Target: a YybH family protein from Rhodobacterales.

Target sequence: MKLMTTLATAFLLSPLASFADGHQAELEAELLAFNDRFNAYAEAHDVDGIVSLYGEESLWIAPKTPPAPAPVLARQTFSFLVANEGSISHTVDHLTISDDGTQAVMIGDAIVLVEKAGLDFTGTYLFVLEKEGDTWEIVADMFNQHVEE

Starting nanobody, numbered sequentially along the chain: DVQLVESGGGLVQPGGSLRLSCAASGRLFSKYIMGWFRQAPGKAREFVVAITNIDGTDDAVSLEGRFTISRDNAKNTVYLQINSLRPEDTAVYYCASGRKDKSGLPNYEGNYDYWGQGTLVTVSS

Predicted starting complex, target first:
């Protein structure tokens, strides 16, 4: 009954590595749920709900314009969509979370339709998010629009 | 190139109505947006109303129903009608023009390549 000690070392996975993997997966699930809330607010035409996802000092970064206060511009943009029976939904194509779990970058498609104006397009959004206590909030919203041919 | 000149601003009473004009000179795009924006003192500029011509017909989108837009092709002019004026409607009103290609919201200033100088509307308080 001798030595199996060297191969047994390969079976001793650190519990901290397992906890780190579980924490990362939990944070990913929180951020996917954040996107689900955004889409649910957008579908319900709940402008107050969407604006509540933005941090008070967050930035709105639209093409060809300087950064502006996102709570103001988000309210204006989503109120425009509601008033004109428009729709928007977000996908999540890329999600990166900081090592300490306090920041994230979320990137995906923004799918926009405003039939009254003949508008039907896809753009790319980029959210920078910060975790404030138990909740995630948008601190920067940058986007562009995909051009056609 | 396109030049845009707004007119029709002035002092009005609450509850009144006002029509602003935007005369365009030069060649407009075959598919286009014409929009109105406003900026109150100390506020960000905001979208009011736009008219598009993507399918050969004019389609209009607005911030709210008190604002309507119309077009007179013979005069190369668009109009902003403001009804039920309120003190918070006091602002400089800007006309803007841009190319329309289905991939931009009309409330986004970056979709507009040409801007007028603005006309001041003051609603007495």
């Amino acid at each position: 009954m001798k030595l199996m000690t060297t191969l047994a070392t390969a079976f001793l996975l650190s519990p901290l590595a397992s906890f780190a993997d579980g924490h990362q997966a939990e944070l990913e699930a929180e951020l996917l749920a954040f996107n689900d809330r955004f889409n649910a607010y957008a579908e319900a035409h709940d402008v107050d709900g969407i604006v509540s996802l933005y941090g008070e000092e967050s930035l709105w970064i639209a093409p060809k314009t300087p950064p502006a206060p996102a709570p103001v511009l988000a309210r204006q943009t989503f109120s425009f969509l509601v008033a004109n029976e428009g729709s928007i939904s977000h996908t999540v194509d890329h999600l990166t979370i900081s090592d300490d779990g306090t920041q994230a970058v979320m990137i995906g498609d923004a799918i926009v339709l405003v039939e009254k104006a003949g508008l039907d397009f896809t753009g790319t959004y980029l959210f920078v998010l910060e975790k404030e206590g138990d909740t995630w909030e948008i601190v920067a919203d940058m986007f562009n629009q995909h051009v056609e041919e | 190139d396109v030049q845009l000149v707004e007119s029709g601003g002035g002092l009005v009473q609450p509850g009144g109505s006002l029509r602003l004009s935007c005369a365009a000179s030069g060649r407009l795009f075959s598919k286009y947006i014409m929009g109105w924006f406003r900026q109150a003192p100390g506020k960000a500029r905001e979208f009011v109303v736009a008219i598009t011509n993507i399918d050969g017909t004019d389609d209009a989108v607005s911030l709210e129903g008190r604002f309507t837009i119309s077009r007179d092709n013979a005069k190369n002019t668009v109009y902003l009608q403001i009804n039920s004026l309120r003190p918070e409607d006091t602002a400089v009103y800007y006309c803007a023009s841009g190319r329309k290609d289905k991939s931009g919201l009309p409330n986004y200033e970056g979709n507009y390549d040409y801007w007028g100088q603005g006309t001041l509307v003051t609603v007495s308080s």

All structures and changes in binding reported here were predicted, not measured.

## Candidate 1

The modeled complex suggested that G104K+Y108N+G110L greatly loosened binding versus the starting design. All three original residues sat in the binder's CDR3 loop and only grazed the target. The variant had no reliable pose, so contacts could not explain the loss.

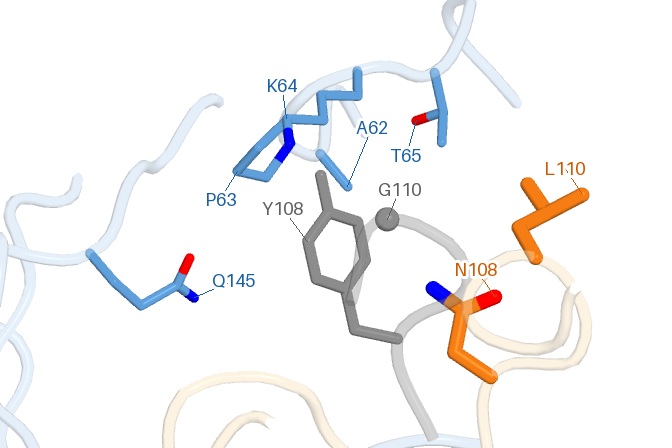
Y108N and G110L near target Pro63, Lys64 and Gln145, with old side chains gray, new ones orange and target residues blue. Dashes in these pictures mark polar contacts in a single prediction; a bond that most other predictions lack is treated as absent in the text.

## Candidate 2

Introduced into this binder, T52V+L105F+N107F was a predicted improvement and became the running best. In CDR2, Val52 packed against target Ala117, whose backbone Thr52 had hydrogen-bonded. In CDR3, Leu105 had touched target Val112 and Phe121, whereas Phe105 met Phe80, Leu119 and Phe121. Binder Phe107 gave up asparagine's hydrogen bond to target Thr77 and lay along helical Gln76, Thr77 and Phe80. Nonpolar side chains probably suited this largely hydrophobic surface, though no swap was isolated.

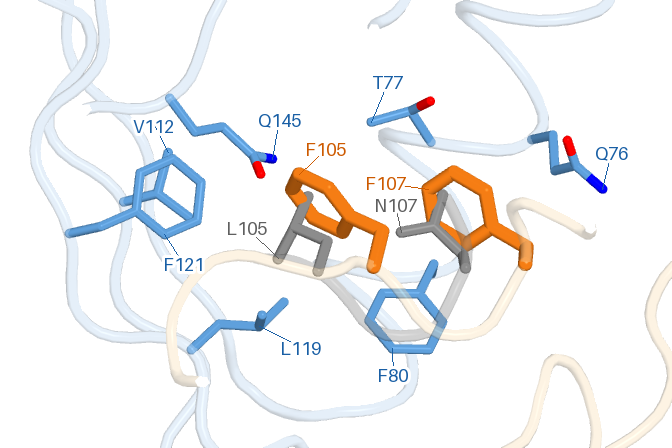
L105F and N107F with target Thr77, Phe80, Leu119 and Phe121.

## Candidate 3

Against the running best, G104L+F105L+P106A likely lost heavily on binding. The swaps removed the binder's Phe105 and Pro106 rings, both of which had rested on target Phe80, and added bulk at Gly104. No dependable pose emerged to show the new contacts.

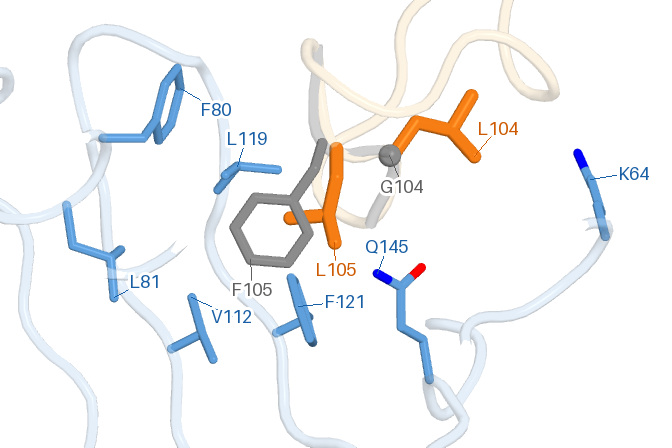
F105L and G104L with target Phe80, Leu119 and Gln145.

## Candidate 4

The K100P+D101E+P106A variant was predicted to bind far worse. In CDR3, Lys100 had hydrogen-bonded to the backbone of target Ala117, Asp101 had grazed target Gly118, and Pro106 had met target Phe80. The variant could not be placed confidently. Adding one proline and removing another may have reshaped the loop.

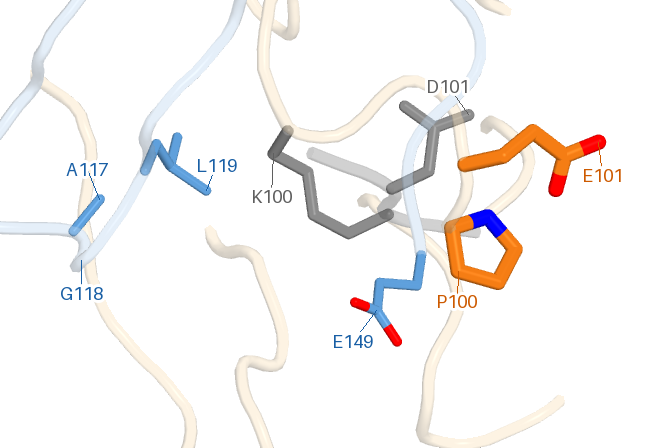
K100P and D101E with target Ala117, Gly118 and Leu119.

## Candidate 5

If I had to sum up the prediction for P106L+G110E+N111Y, it would be much worse. Binder Leu106 kept target Phe80 and added Ala117. Of two previously unengaged CDR3 positions, Glu110 reached target Lys64 and Thr65, and Tyr111 brushed target Pro63. However, binder Lys100, Lys102 and Ser103 lost their hydrogen bonds to target Ala117, Asp120 and Gln145, which may have outweighed the gains.

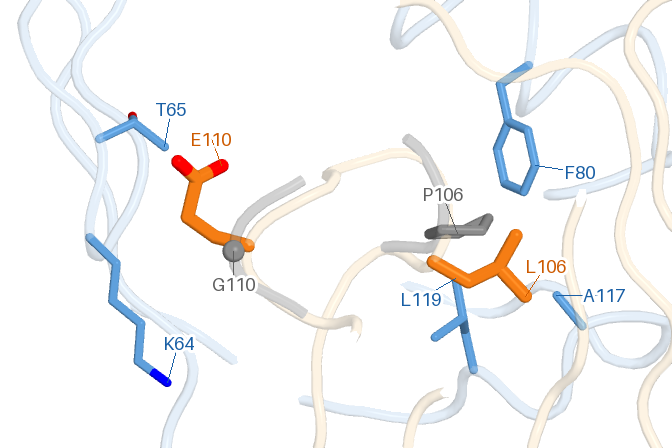
P106L and G110E with target Lys64, Thr65, Phe80 and Ala117.

## Candidate 6

The modeled complex suggested that S103Y+F105L+N111Q loosened binding versus the running best. Binder Tyr103 reached target Val147 and traded a hydrogen bond to Gln145 for one to the Glu148 backbone, while binder position 111 stayed unengaged. Leu105 kept only target Leu119, losing Phe80 and Phe121. That lost aromatic packing was a plausible cause.

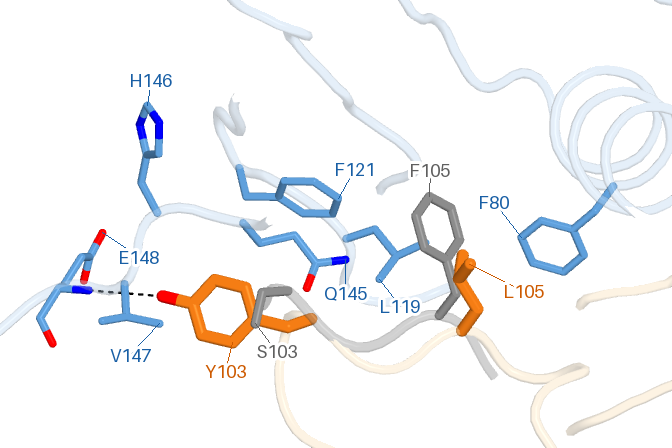
S103Y and F105L with target Phe80, Phe121, Val147 and Glu148.

## Candidate 7

Introduced into this binder, D59L+K102Y+P106R was a large predicted setback. Asp59 in CDR2 had lain against target Lys116, and binder Lys102 had paired backbones with target Asp120. No trustworthy pose resulted, though a charged arginine might fit poorly where proline had met target Phe80.

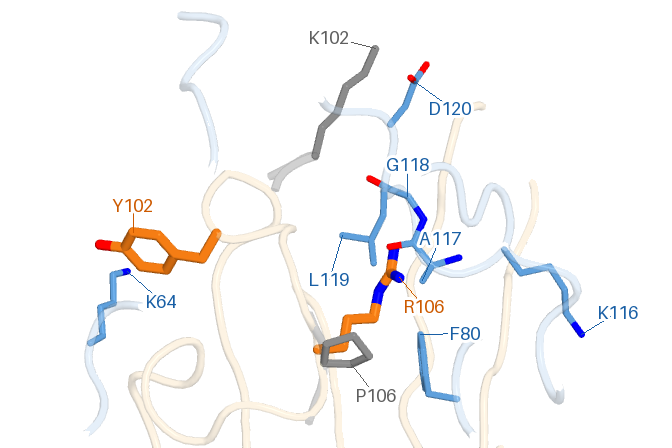
K102Y and P106R laid onto the earlier design's pose, with target Phe80, Lys116 and Asp120.

## Candidate 8

Against the running best, V52G+F105Y+Y108F likely lost by a wide margin. The swaps deleted the side chain touching target Ala117, added a polar hydroxyl to a ring in hydrophobic surroundings, and removed the hydroxyl from binder Tyr108, a hydrogen-bond partner of target Trp60. The pose was uncertain, and the effects could not be separated.

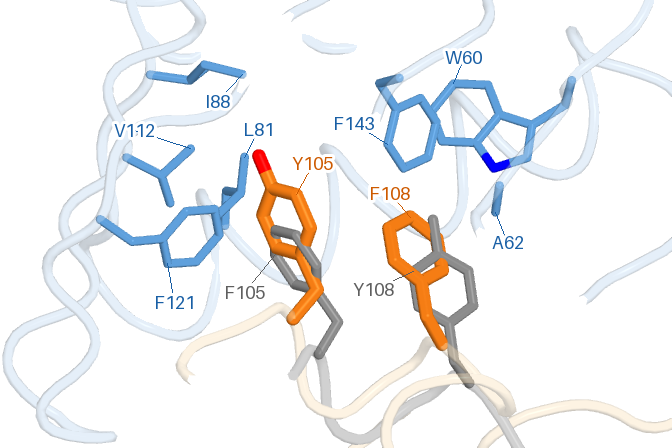
F105Y and Y108F with target Trp60, Ala62 and Phe121.

## Candidate 9

The G104L variant was computed to bind far worse. Binder Gly104 had skimmed target Leu119 and Gln145, and leucine only skimmed Lys64 and Leu119. Meanwhile binder Lys100 lost its hydrogen bond to target Ala117. This lone swap suggested that the loop needed glycine's small size or backbone freedom.

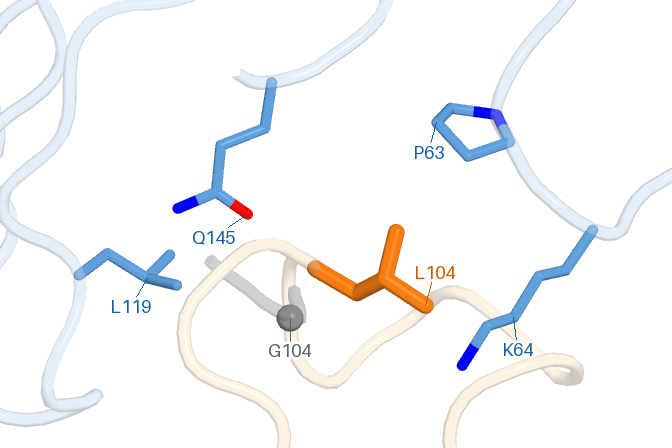
G104L with target Lys64, Leu119 and Gln145.

## Candidate 10

Summed up briefly, the prediction for S103E+G104P+F105I was much worse. Binder Ser103 had hydrogen-bonded to target Gln145, and Phe105 had covered the hydrophobic patch. No credible pose showed what replaced these contacts, but the result was consistent with a need for Gly104.

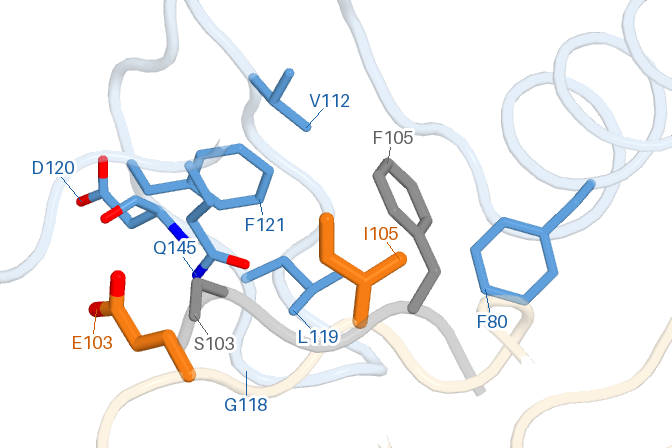
F105I and S103E with target Phe80, Phe121 and Gln145.

## Candidate 11

The modeled complex suggested that K102H+S103V+F107Y sharply loosened binding. Binder Tyr107 kept the ring's packing and added a hydrogen bond to target Thr77. But His102 and Val103 lost the backbone hydrogen bonds to target Asp120 and Gln145, and binder Lys100 lost its bond to target Ala117. The damage may therefore have arisen in that stretch of CDR3.

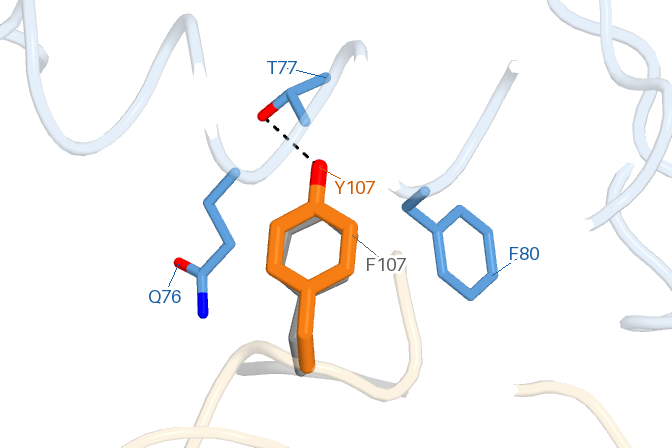
F107Y with target Gln76, Thr77 and Phe80.

## Candidate 12

Introduced into this binder, F29P was a predicted improvement and was carried forward. Neither residue at this CDR1 position made steady contact with the target, and binder Ser103 lost its hydrogen bond to target Gln145. The contacts did not explain the gain.

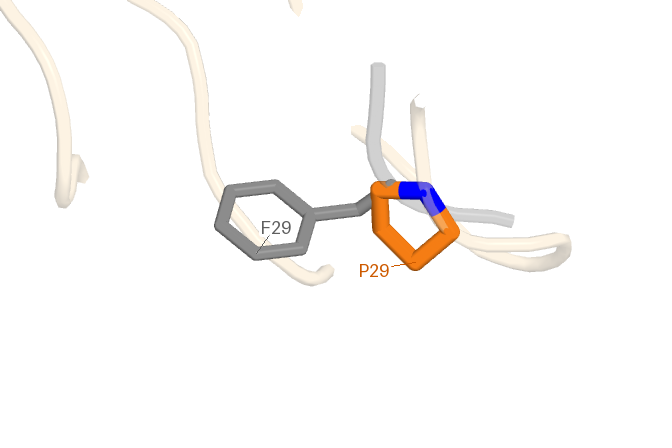
F29P, with no target residue close enough to draw.

## Candidate 13

Against the running best, K100Y likely tied on binding and was not kept. Tyrosine retained lysine's hydrogen bond to the target Ala117 backbone, lost the one to Gly118, and shifted its packing from Gly118 to Ala117. Binder Lys102 exchanged target Asp120 and Glu148 for Gly118 and Gln145, and framework Phe47 met target Phe80. Gains and losses apparently canceled.

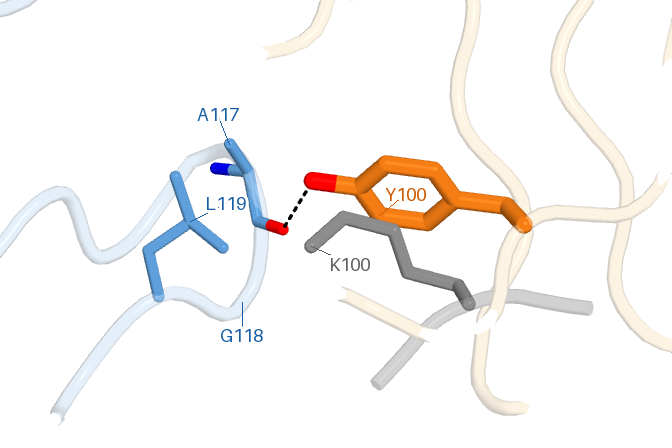
K100Y with target Ala117, Gly118 and Leu119.

## Candidate 14

The D59N+F105I+Y108W variant was predicted to bind far worse. Binder Asn59, like aspartate, only grazed target Lys116, and Ile105 lost target Phe80. Trp108 spread across target Ala62, Pro63, Phe143 and Gln145 but lacked tyrosine's hydrogen bond to Trp60. Broader packing there seemingly could not repay the losses.

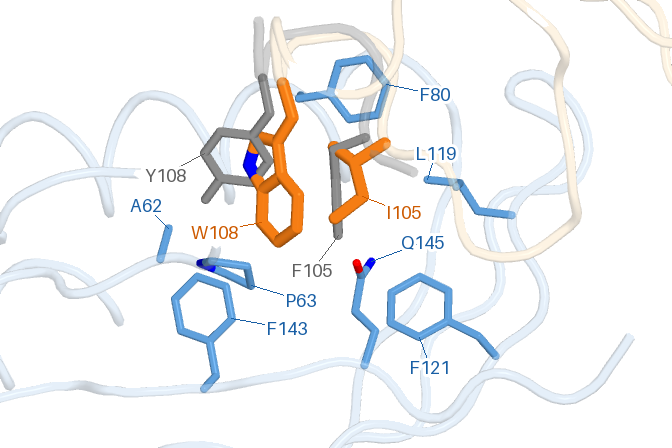
Y108W and F105I with target Ala62, Phe80, Phe121 and Phe143.

## Candidate 15

In a word, the prediction for D59N+K100Y+G110A was better, and it became the running best. Binder Asn59 now packed against target Lys116, Tyr100 and Ile54 rested on target Ala117, and Ala110 dropped glycine's faint touch on target Lys64. Since K100Y alone had tied, the gain probably required one or both of the other swaps, perhaps in concert with it.

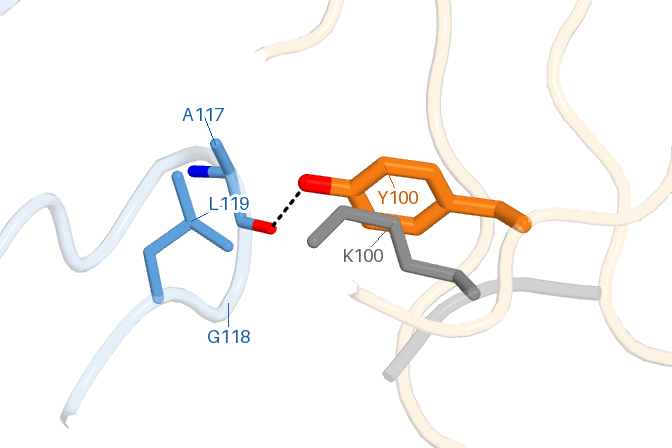
K100Y beside target Ala117, Gly118 and Leu119.

## Candidate 16

The modeled complex suggested that Y108F loosened binding versus the running best. Binder Tyr108 had lightly touched target Trp60, Ala62 and Phe143, while phenylalanine brushed only Phe143. The hydroxyl thus appeared useful, although the hydrogen bond to Trp60 seen in earlier designs was not evident in this running best.

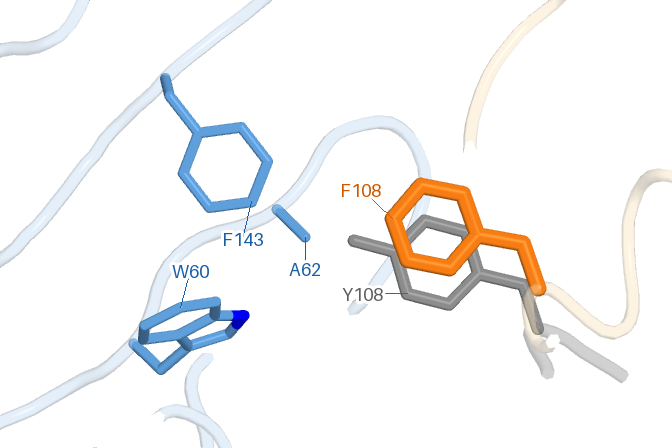
Y108F with target Trp60, Ala62 and Phe143.

## Candidate 17

Introduced into this binder, S103D+G104I+P106A was a large predicted setback. Binder Asp103 turned serine's hydrogen bond with target Lys64 into a salt bridge. Ile104 met target Pro63 and Lys64 but lost glycine's backbone bond to Gln145, and Ala106 kept target Phe80 but lost Ala117. Charge pairing apparently could not offset changing the loop's glycine and proline.

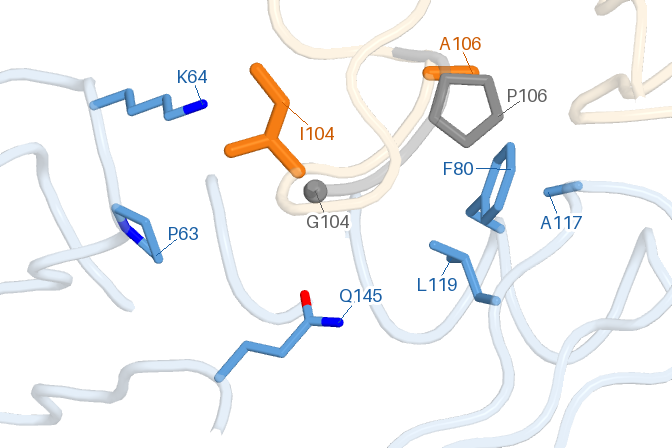
G104I and P106A with target Pro63, Lys64, Phe80 and Gln145.

## The resulting design

Candidate 15 was the overall best, carrying F29P+T52V+D59N+K100Y+L105F+N107F+G110A. It was predicted to bind far better than the start, with moderate confidence in its modeled interface.

Final sequence: DVQLVESGGGLVQPGGSLRLSCAASGRLPSKYIMGWFRQAPGKAREFVVAIVNIDGTDNAVSLEGRFTISRDNAKNTVYLQINSLRPEDTAVYYCASGRYDKSGFPFYEANYDYWGQGTLVTVSS

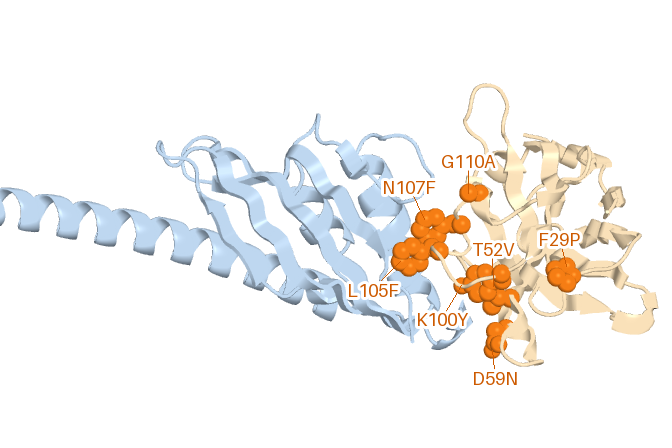
The whole final complex, with the target pale blue, the binder pale orange and side chains that differ from the start as orange spheres.

## What this target wants

The predictions favored hydrophobic cover for target Phe80 and its neighbors Thr77, Val112 and Leu119. Binder Phe105, Pro106 and Phe107 supplied it, supported by framework Phe47, Val61 and Leu63. Along target Lys116 to Gly118, the favored design used nonpolar Val52 and Ile54, neutral Asn59, and a side chain at 100 able to hydrogen-bond to the target backbone, where lysine and tyrosine had tied.

They also favored glycine at binder position 104, whose backbone bonded to target Gln145, and tyrosine at 108. Single swaps supported both, as well as Pro29 away from the interface.

The changes to avoid were any of the tested replacements for binder Gly104, Phe105, Pro106 or Tyr108, though 105 and 106 were only changed alongside other positions. Extra packing or a new salt bridge did not rescue predicted binding when this CDR3 core was altered.